# Engineering a nanobody against RelE

The target is the addiction module toxin RelE: MRIYSKSTLIEFWKKNPKSEKQLRAFYSIIKNTEFKNSNEVIALFNTADVVKDGKIIFNICRNDFRLIVKFNYQKHAAFIRFIGTHKEYDKLNIESL

The starting nanobody, numbered sequentially along its chain: EVQLLESGGGEVQPGGSLRLSCAASGFTLSTDLMSWYRQAPGKQREWVSTIHPGGTTYYAESVKGRFTISRDNAKNTLYLQMSSLRAEDTAVYYCARYSLGPGSQLGFIEGVVWGQGTLVTVKP

Predicted starting complex, target first:
């Protein structure tokens, strides 16, 4: 799938180096795989949570970080909406992302 | 060095069966997340099936009830048993290994290794 954008992930792991391996792996998997629905994504990322509007919440570095990605399966595209700490995530309104 | 080597591809008639093998070296297969993927000419690589370290299995809707993923930990080998094959199953099939982070048994993919692929052709 096309993923928008790698630079958002790079900027984050430069500030949070422990996240680099998992975010690089995440990017590589999404970029190189055609996912048809959320069930296919969760088959790999079984701790992720499916929420409204094509959004999936991923755990990065166990409980340290949250990654929110909006998927458009018909357009073969994934959009990074948020990457941050668990505390920053707890303050979000996910519906507005 | 981590390596994956697929075998068992070939030509088969519609409704036929094949068993694909993926021999793993350089890691213990039972502790990693393992998948099968396929790529038809001119298409993107699509997910087929996954087996988690605990043995839970997942399948793409297009292959449910026809394909079975399994592993033999003593042989360090992943399998895909394919049955009721159709023309749309024609593809190069790849196995993939997903490494998990240190100190975690689940949920934190840190890398992916692909095999070289094995061709499955279902004759029209």

All structures and binding outcomes described here are computed predictions, not measurements.

## Trial 1

The nanobody receives H52N and E110D. In CDR2, H52 hydrogen-bonds to target N46 and the backbone of target A43; in CDR3, E110 lies against target K21 and Q22.

The variant ranks worse, so the starting sequence remains the working design. D110 keeps both neighbors, but N52 makes no lasting contact, and binder L33 and F108 also lose contacts. Asparagine may be too short to stand in for histidine, although either replacement could be responsible.

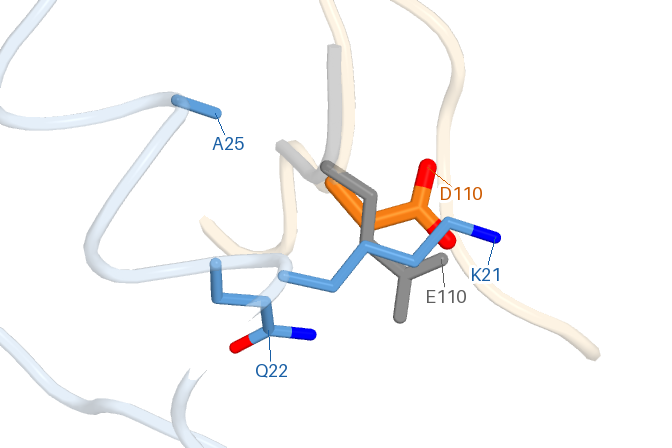
E110D beside target K21, Q22 and A25, with the old side chain gray, the new one orange and target residues blue. Each close-up shows one of several predicted models, with close polar atoms joined by dashes; only those that persist from model to model count as bonds in the text.

## Trial 2

Y98I and G107A both alter CDR3. Y98 rests on target I29 and L44, while G107 grazes target N46, T47 and N59.

This pair ranks worse. No reliable binding arrangement emerges, so contacts cannot say whether the lost ring or the added methyl group matters more.

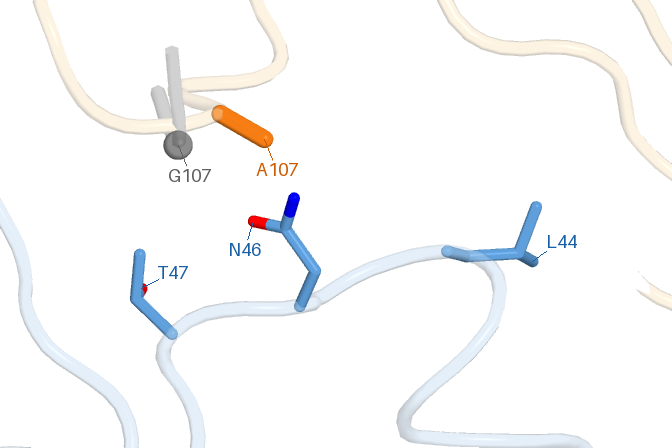
G107A near target L44, N46 and T47.

## Trial 3

Y58W in CDR2 joins F108V and G111V in CDR3. Y58 sits on target A43, F108 spreads across target Q22 and N59 through R62, and G111 brushes target A25.

The result is far worse, and the binder cannot be placed with confidence. Shrinking a broad contact while adding bulk elsewhere may spoil the fit.

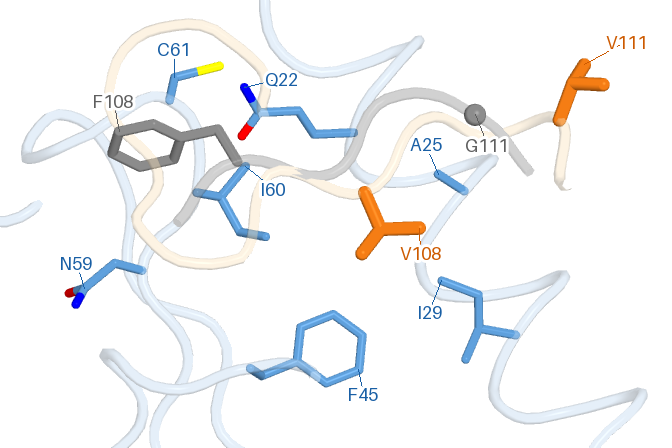
F108V and G111V, laid onto the earlier pose, near target Q22, A25, N59, I60 and C61.

## Trial 4

CDR3 takes S104T, I109F and E110L. S104 has no stable partner, I109 nestles against target I29 and F45, and E110 meets target K21 and Q22.

The combination ranks worse. F109 keeps its partners, but T104 only skims target Q22 and R62, L110 only skims target K21 and A25, and binder F108 leaves target C61. Leucine plausibly suits the polar lysine and glutamine less well than glutamate does.

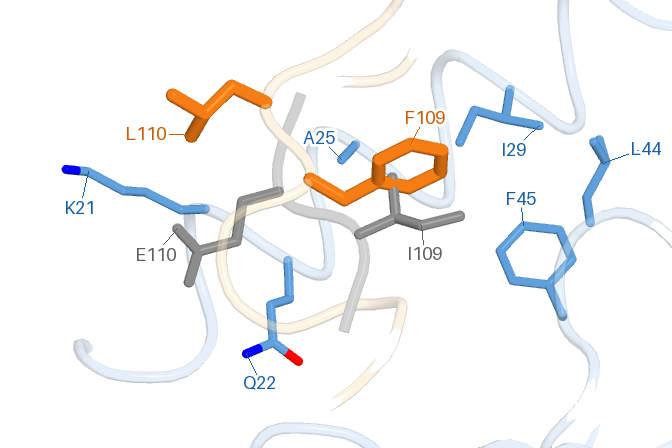
I109F and E110L among target K21, Q22, I29 and F45.

## Trial 5

L33V and S35F in CDR1 accompany Y58F. L33 contacts target L44, which S35 only just reaches, and Y58 covers target A43.

The variant ranks far worse and yields no trustworthy pose. A large ring replacing the small serine could crowd target L44, but that replacement is not tested alone.

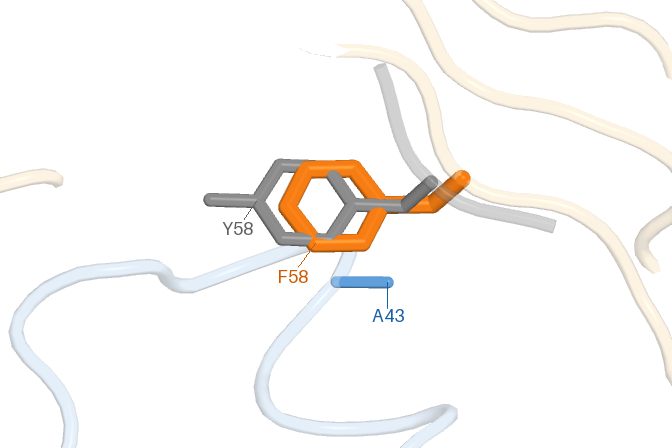
Y58F beside target A43.

## Trial 6

The replacements are Y98F, S104V and G107K. Y98 leans on target I29 and L44, S104 has no consistent contact, and G107 lightly touches target N46, T47 and N59.

Together they rank worse, leaving the binding geometry uncertain. As in trial 2, position 107 gains a side chain, so the loop may need glycine's small size or flexibility there.

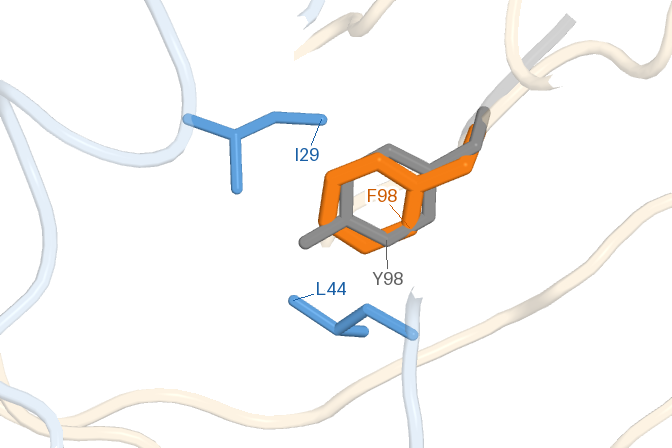
Y98F beside target I29 and L44.

## Trial 7

Y58N, F108I and E110D make three side chains smaller. The originals contact, respectively, target A43, target Q22 with N59 through R62, and target K21 with Q22.

The design ranks worse. N58 retains its neighbor, D110 forms a salt bridge with target K21, and binder L106 gains a backbone hydrogen bond to target T47. However, I108 reaches only target R62, suggesting that lost packing outweighs the new polar bonds.

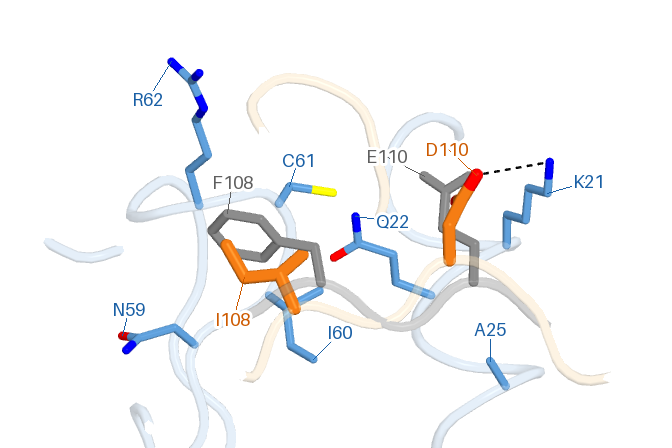
F108I and E110D near target K21, Q22 and N59 through R62.

## Trial 8

L33I is paired with Y98F. Both original residues contact target L44, and Y98 also meets target I29.

This variant ranks better and becomes the working design. F98 keeps both partners, while I33 only brushes target L44. Removing the hydroxyl while keeping the ring may suit this hydrophobic patch, though L33I could contribute. Since Y98F also appears in trial 6, the setback there more likely comes from its companions.

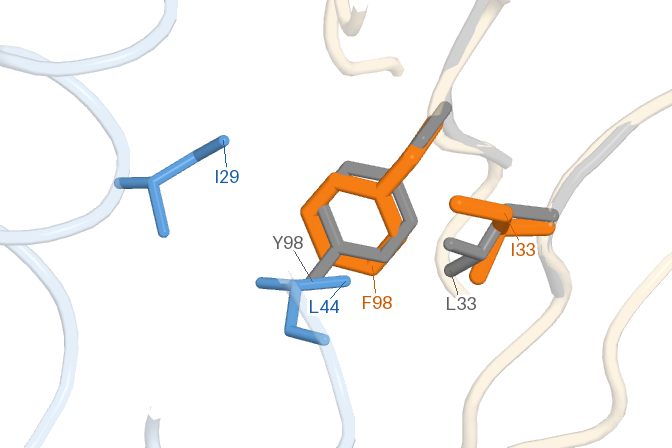
Y98F and L33I beside target I29 and L44.

## Trial 9

F98N and L106E put polar groups into CDR3. F98 lies on target I29 and L44, and L106 grazes target N46 and T47.

The pair ranks far worse, even though binder E110 gains a salt bridge to target K21. N98 scarcely reaches its two neighbors, and E106 just touches target T47. Losing the ring's hydrophobic packing is a likely cause.

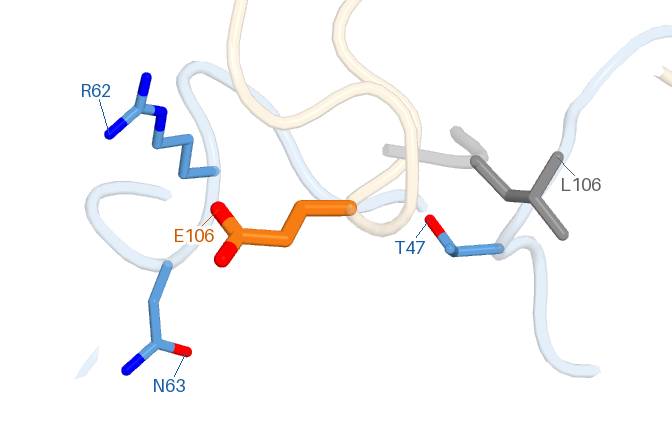
L106E near target T47, R62 and N63, with the old binder laid onto the new pose.

## Trial 10

Next come G54D, L106M and F108E. G54 in CDR2 has no regular partner, L106 skims target N46 and T47, and F108 now rests on target Q22 and R62.

The ranking is essentially unchanged, and the working design stays. E108 keeps both neighbors and hydrogen-bonds to the backbone of target R62, while D54 and M106 make no lasting contact. Binder E110 loses a hydrogen bond to target Q22, so gains and losses may cancel.

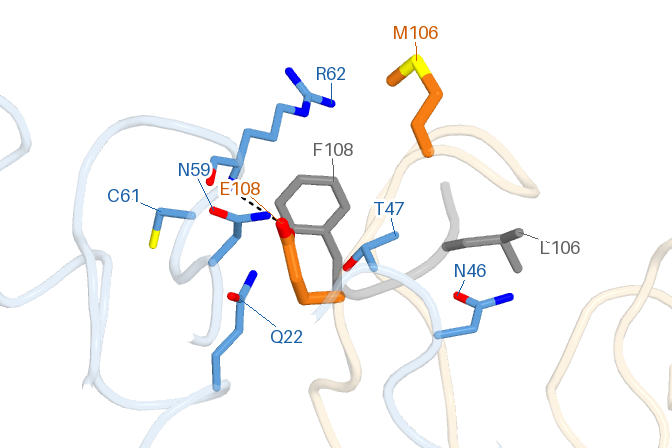
F108E and L106M near target Q22, N46, T47 and R62.

## Trial 11

Y58L, F108W and I109H are combined. Y58 contacts target A43, F108 meets target Q22 and R62, and I109 sits among target I29, L44 and F45.

The outcome is far worse. The binder shifts: L58 stays on target A43, but W108 moves to target K21, H109 has no stable partner, and E110 loses target K21 and Q22. Polar histidine probably fits poorly in the hydrophobic patch that isoleucine fills.

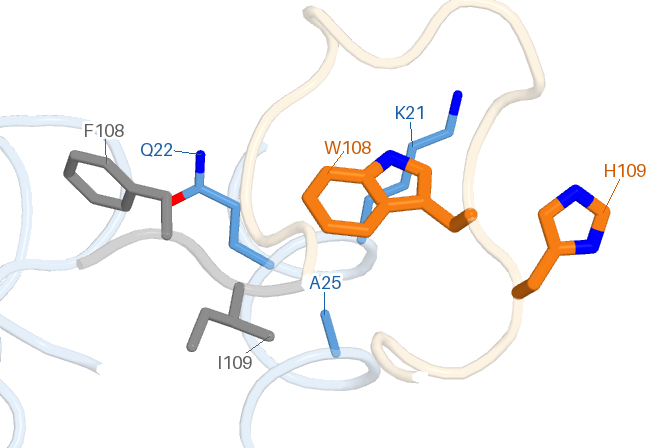
F108W and I109H near target K21, Q22 and A25, with the old binder laid onto the new pose.

## Trial 12

This trial makes Y58W, F108P and E110Y. Y58 lies on target A43 and F108 on target Q22 and R62, while E110 touches target K21 and hydrogen-bonds to target Q22.

These replacements rank far worse. W58 and Y110 keep their neighbors, but the hydrogen bond disappears and P108 misses target R62. Those losses, perhaps with proline's constraint on the backbone, may explain the drop.

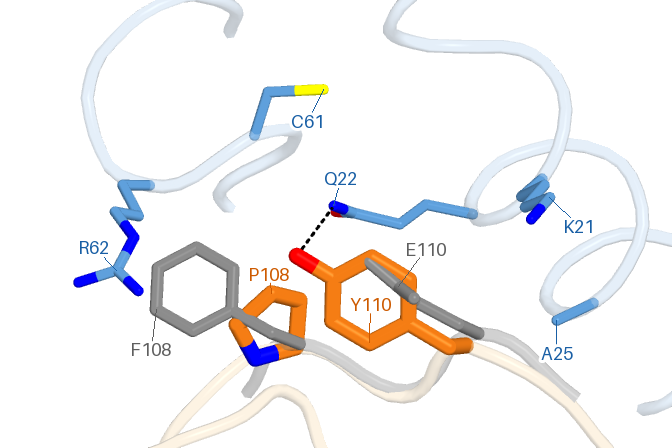
F108P and E110Y near target K21, Q22 and R62.

## Trial 13

Y58M, F98M and I109L change three packing residues. Y58 covers target A43, while F98 and I109 share target I29 and L44, with I109 also reaching target F45.

The variant ranks far worse, with no dependable pose. All three new side chains are hydrophobic, which suggests that shape matters too.

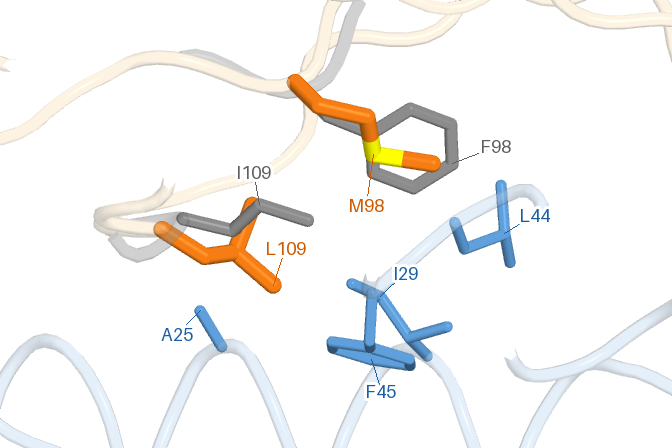
I109L and F98M among target A25, I29, L44 and F45.

## Trial 14

T57I in CDR2 accompanies L106M and F108E. T57 has no steady partner, L106 brushes target N46 and T47, and F108 contacts target Q22 and R62.

The set ranks better and is carried forward. M106 makes a backbone hydrogen bond to target T47, and E108 lies against target C61 and R62, bonding to the latter's backbone. Binder W114 gains contact with target T33, while E110 loses its bond to target Q22.

Glutamate may suit the positive charge of the nearby arginine. Comparison with trial 10 suggests that T57I helps, G54D hurts, or both, though direct contacts explain neither effect.

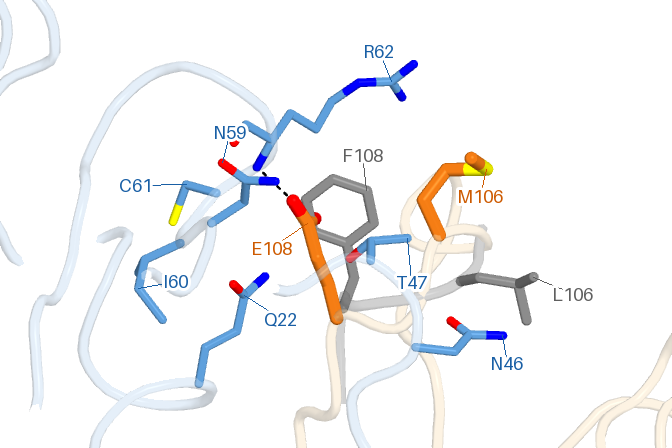
F108E and L106M near target Q22, T47, C61 and R62.

## Trial 15

S99K, G101P and Q105T replace CDR3 residues that have no persistent contact with the target.

Ranking better, this variant becomes the working design. K99 still lacks a partner, P101 grazes target Q22, and T105 grazes target N46. Such light contacts explain little; proline might steady the loop, but its effect is not isolated.

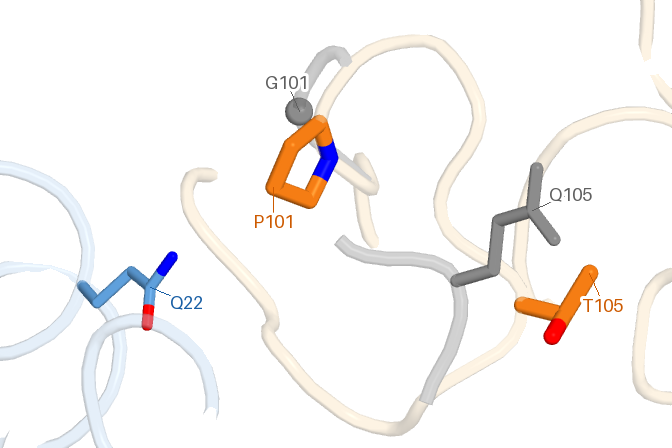
Q105T and G101P with target Q22.

## Trial 16

CDR3 receives S104D, M106F and V112K. S104 has no regular contact, M106 rests on target T47, and V112 lies against target I29.

The variant ranks far worse and is set aside. In a shifted pose, F106 moves to target Q22 and A25, D104 brushes target Q22, and K112 brushes target N32. Binder Y58 gains target N46, but framework contacts with target T33 and E34 vanish, as does the bond from E108 to target R62. A charge beside the hydrophobic patch, or the bulkier ring, may displace the binder.

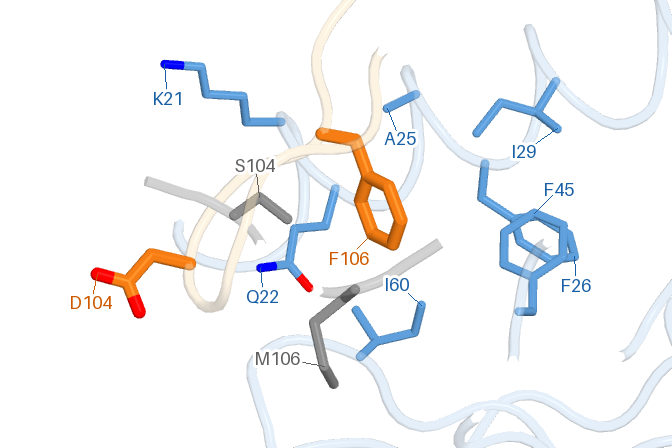
M106F and S104D near target Q22, A25 and I29, with the old binder laid onto the new pose.

## What RelE wants from a binder

The best design comes from trial 15 and ranks far better than the start. It carries L33I, T57I, Y98F, S99K, G101P, Q105T, L106M and F108E.

Its sequence is: EVQLLESGGGEVQPGGSLRLSCAASGFTLSTDIMSWYRQAPGKQREWVSTIHPGGTIYYAESVKGRFTISRDNAKNTLYLQMSSLRAEDTAVYYCARFKLPPGSTMGEIEGVVWGQGTLVTVKP

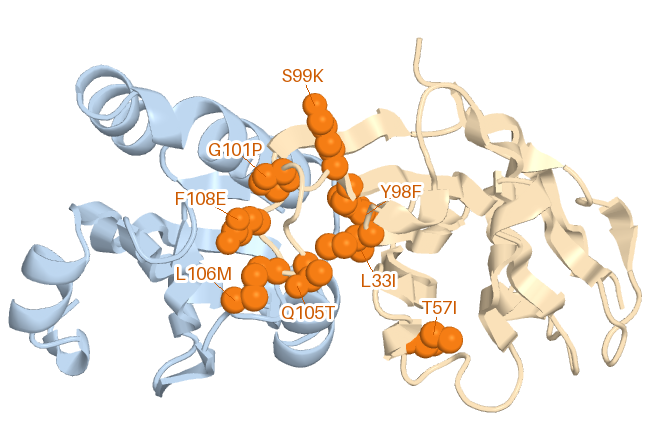
The final complex, with the target pale blue, the binder pale orange and side chains that differ from the start as orange spheres.

The predictions favor well-shaped hydrophobic cover for target I29, L44 and F45: phenylalanine at binder position 98, isoleucine at 109 and valine at 112. Beside this patch they favor polar partners, with binder E108 bonding to the backbone of target R62 and binder E110 against target K21. Binder M106 rests on target T47, and G107 makes a backbone hydrogen bond to target N46.

Outside CDR3, the favored design keeps binder H52 against target A43 and N46, and binder Y58 on target A43. The untested framework contributes too: Y37 meets target T33, R45 pairs backbones with target E34, E46 forms a salt bridge with target K36, and W47 covers target E40 and A43.

The predictions disfavor variants that remove the ring at binder position 98, put polar groups on the hydrophobic patch, enlarge S35, G107 or G111, or replace H52, Y58, I109 or E110. Because every trial combines replacements, each of these preferences remains an inference.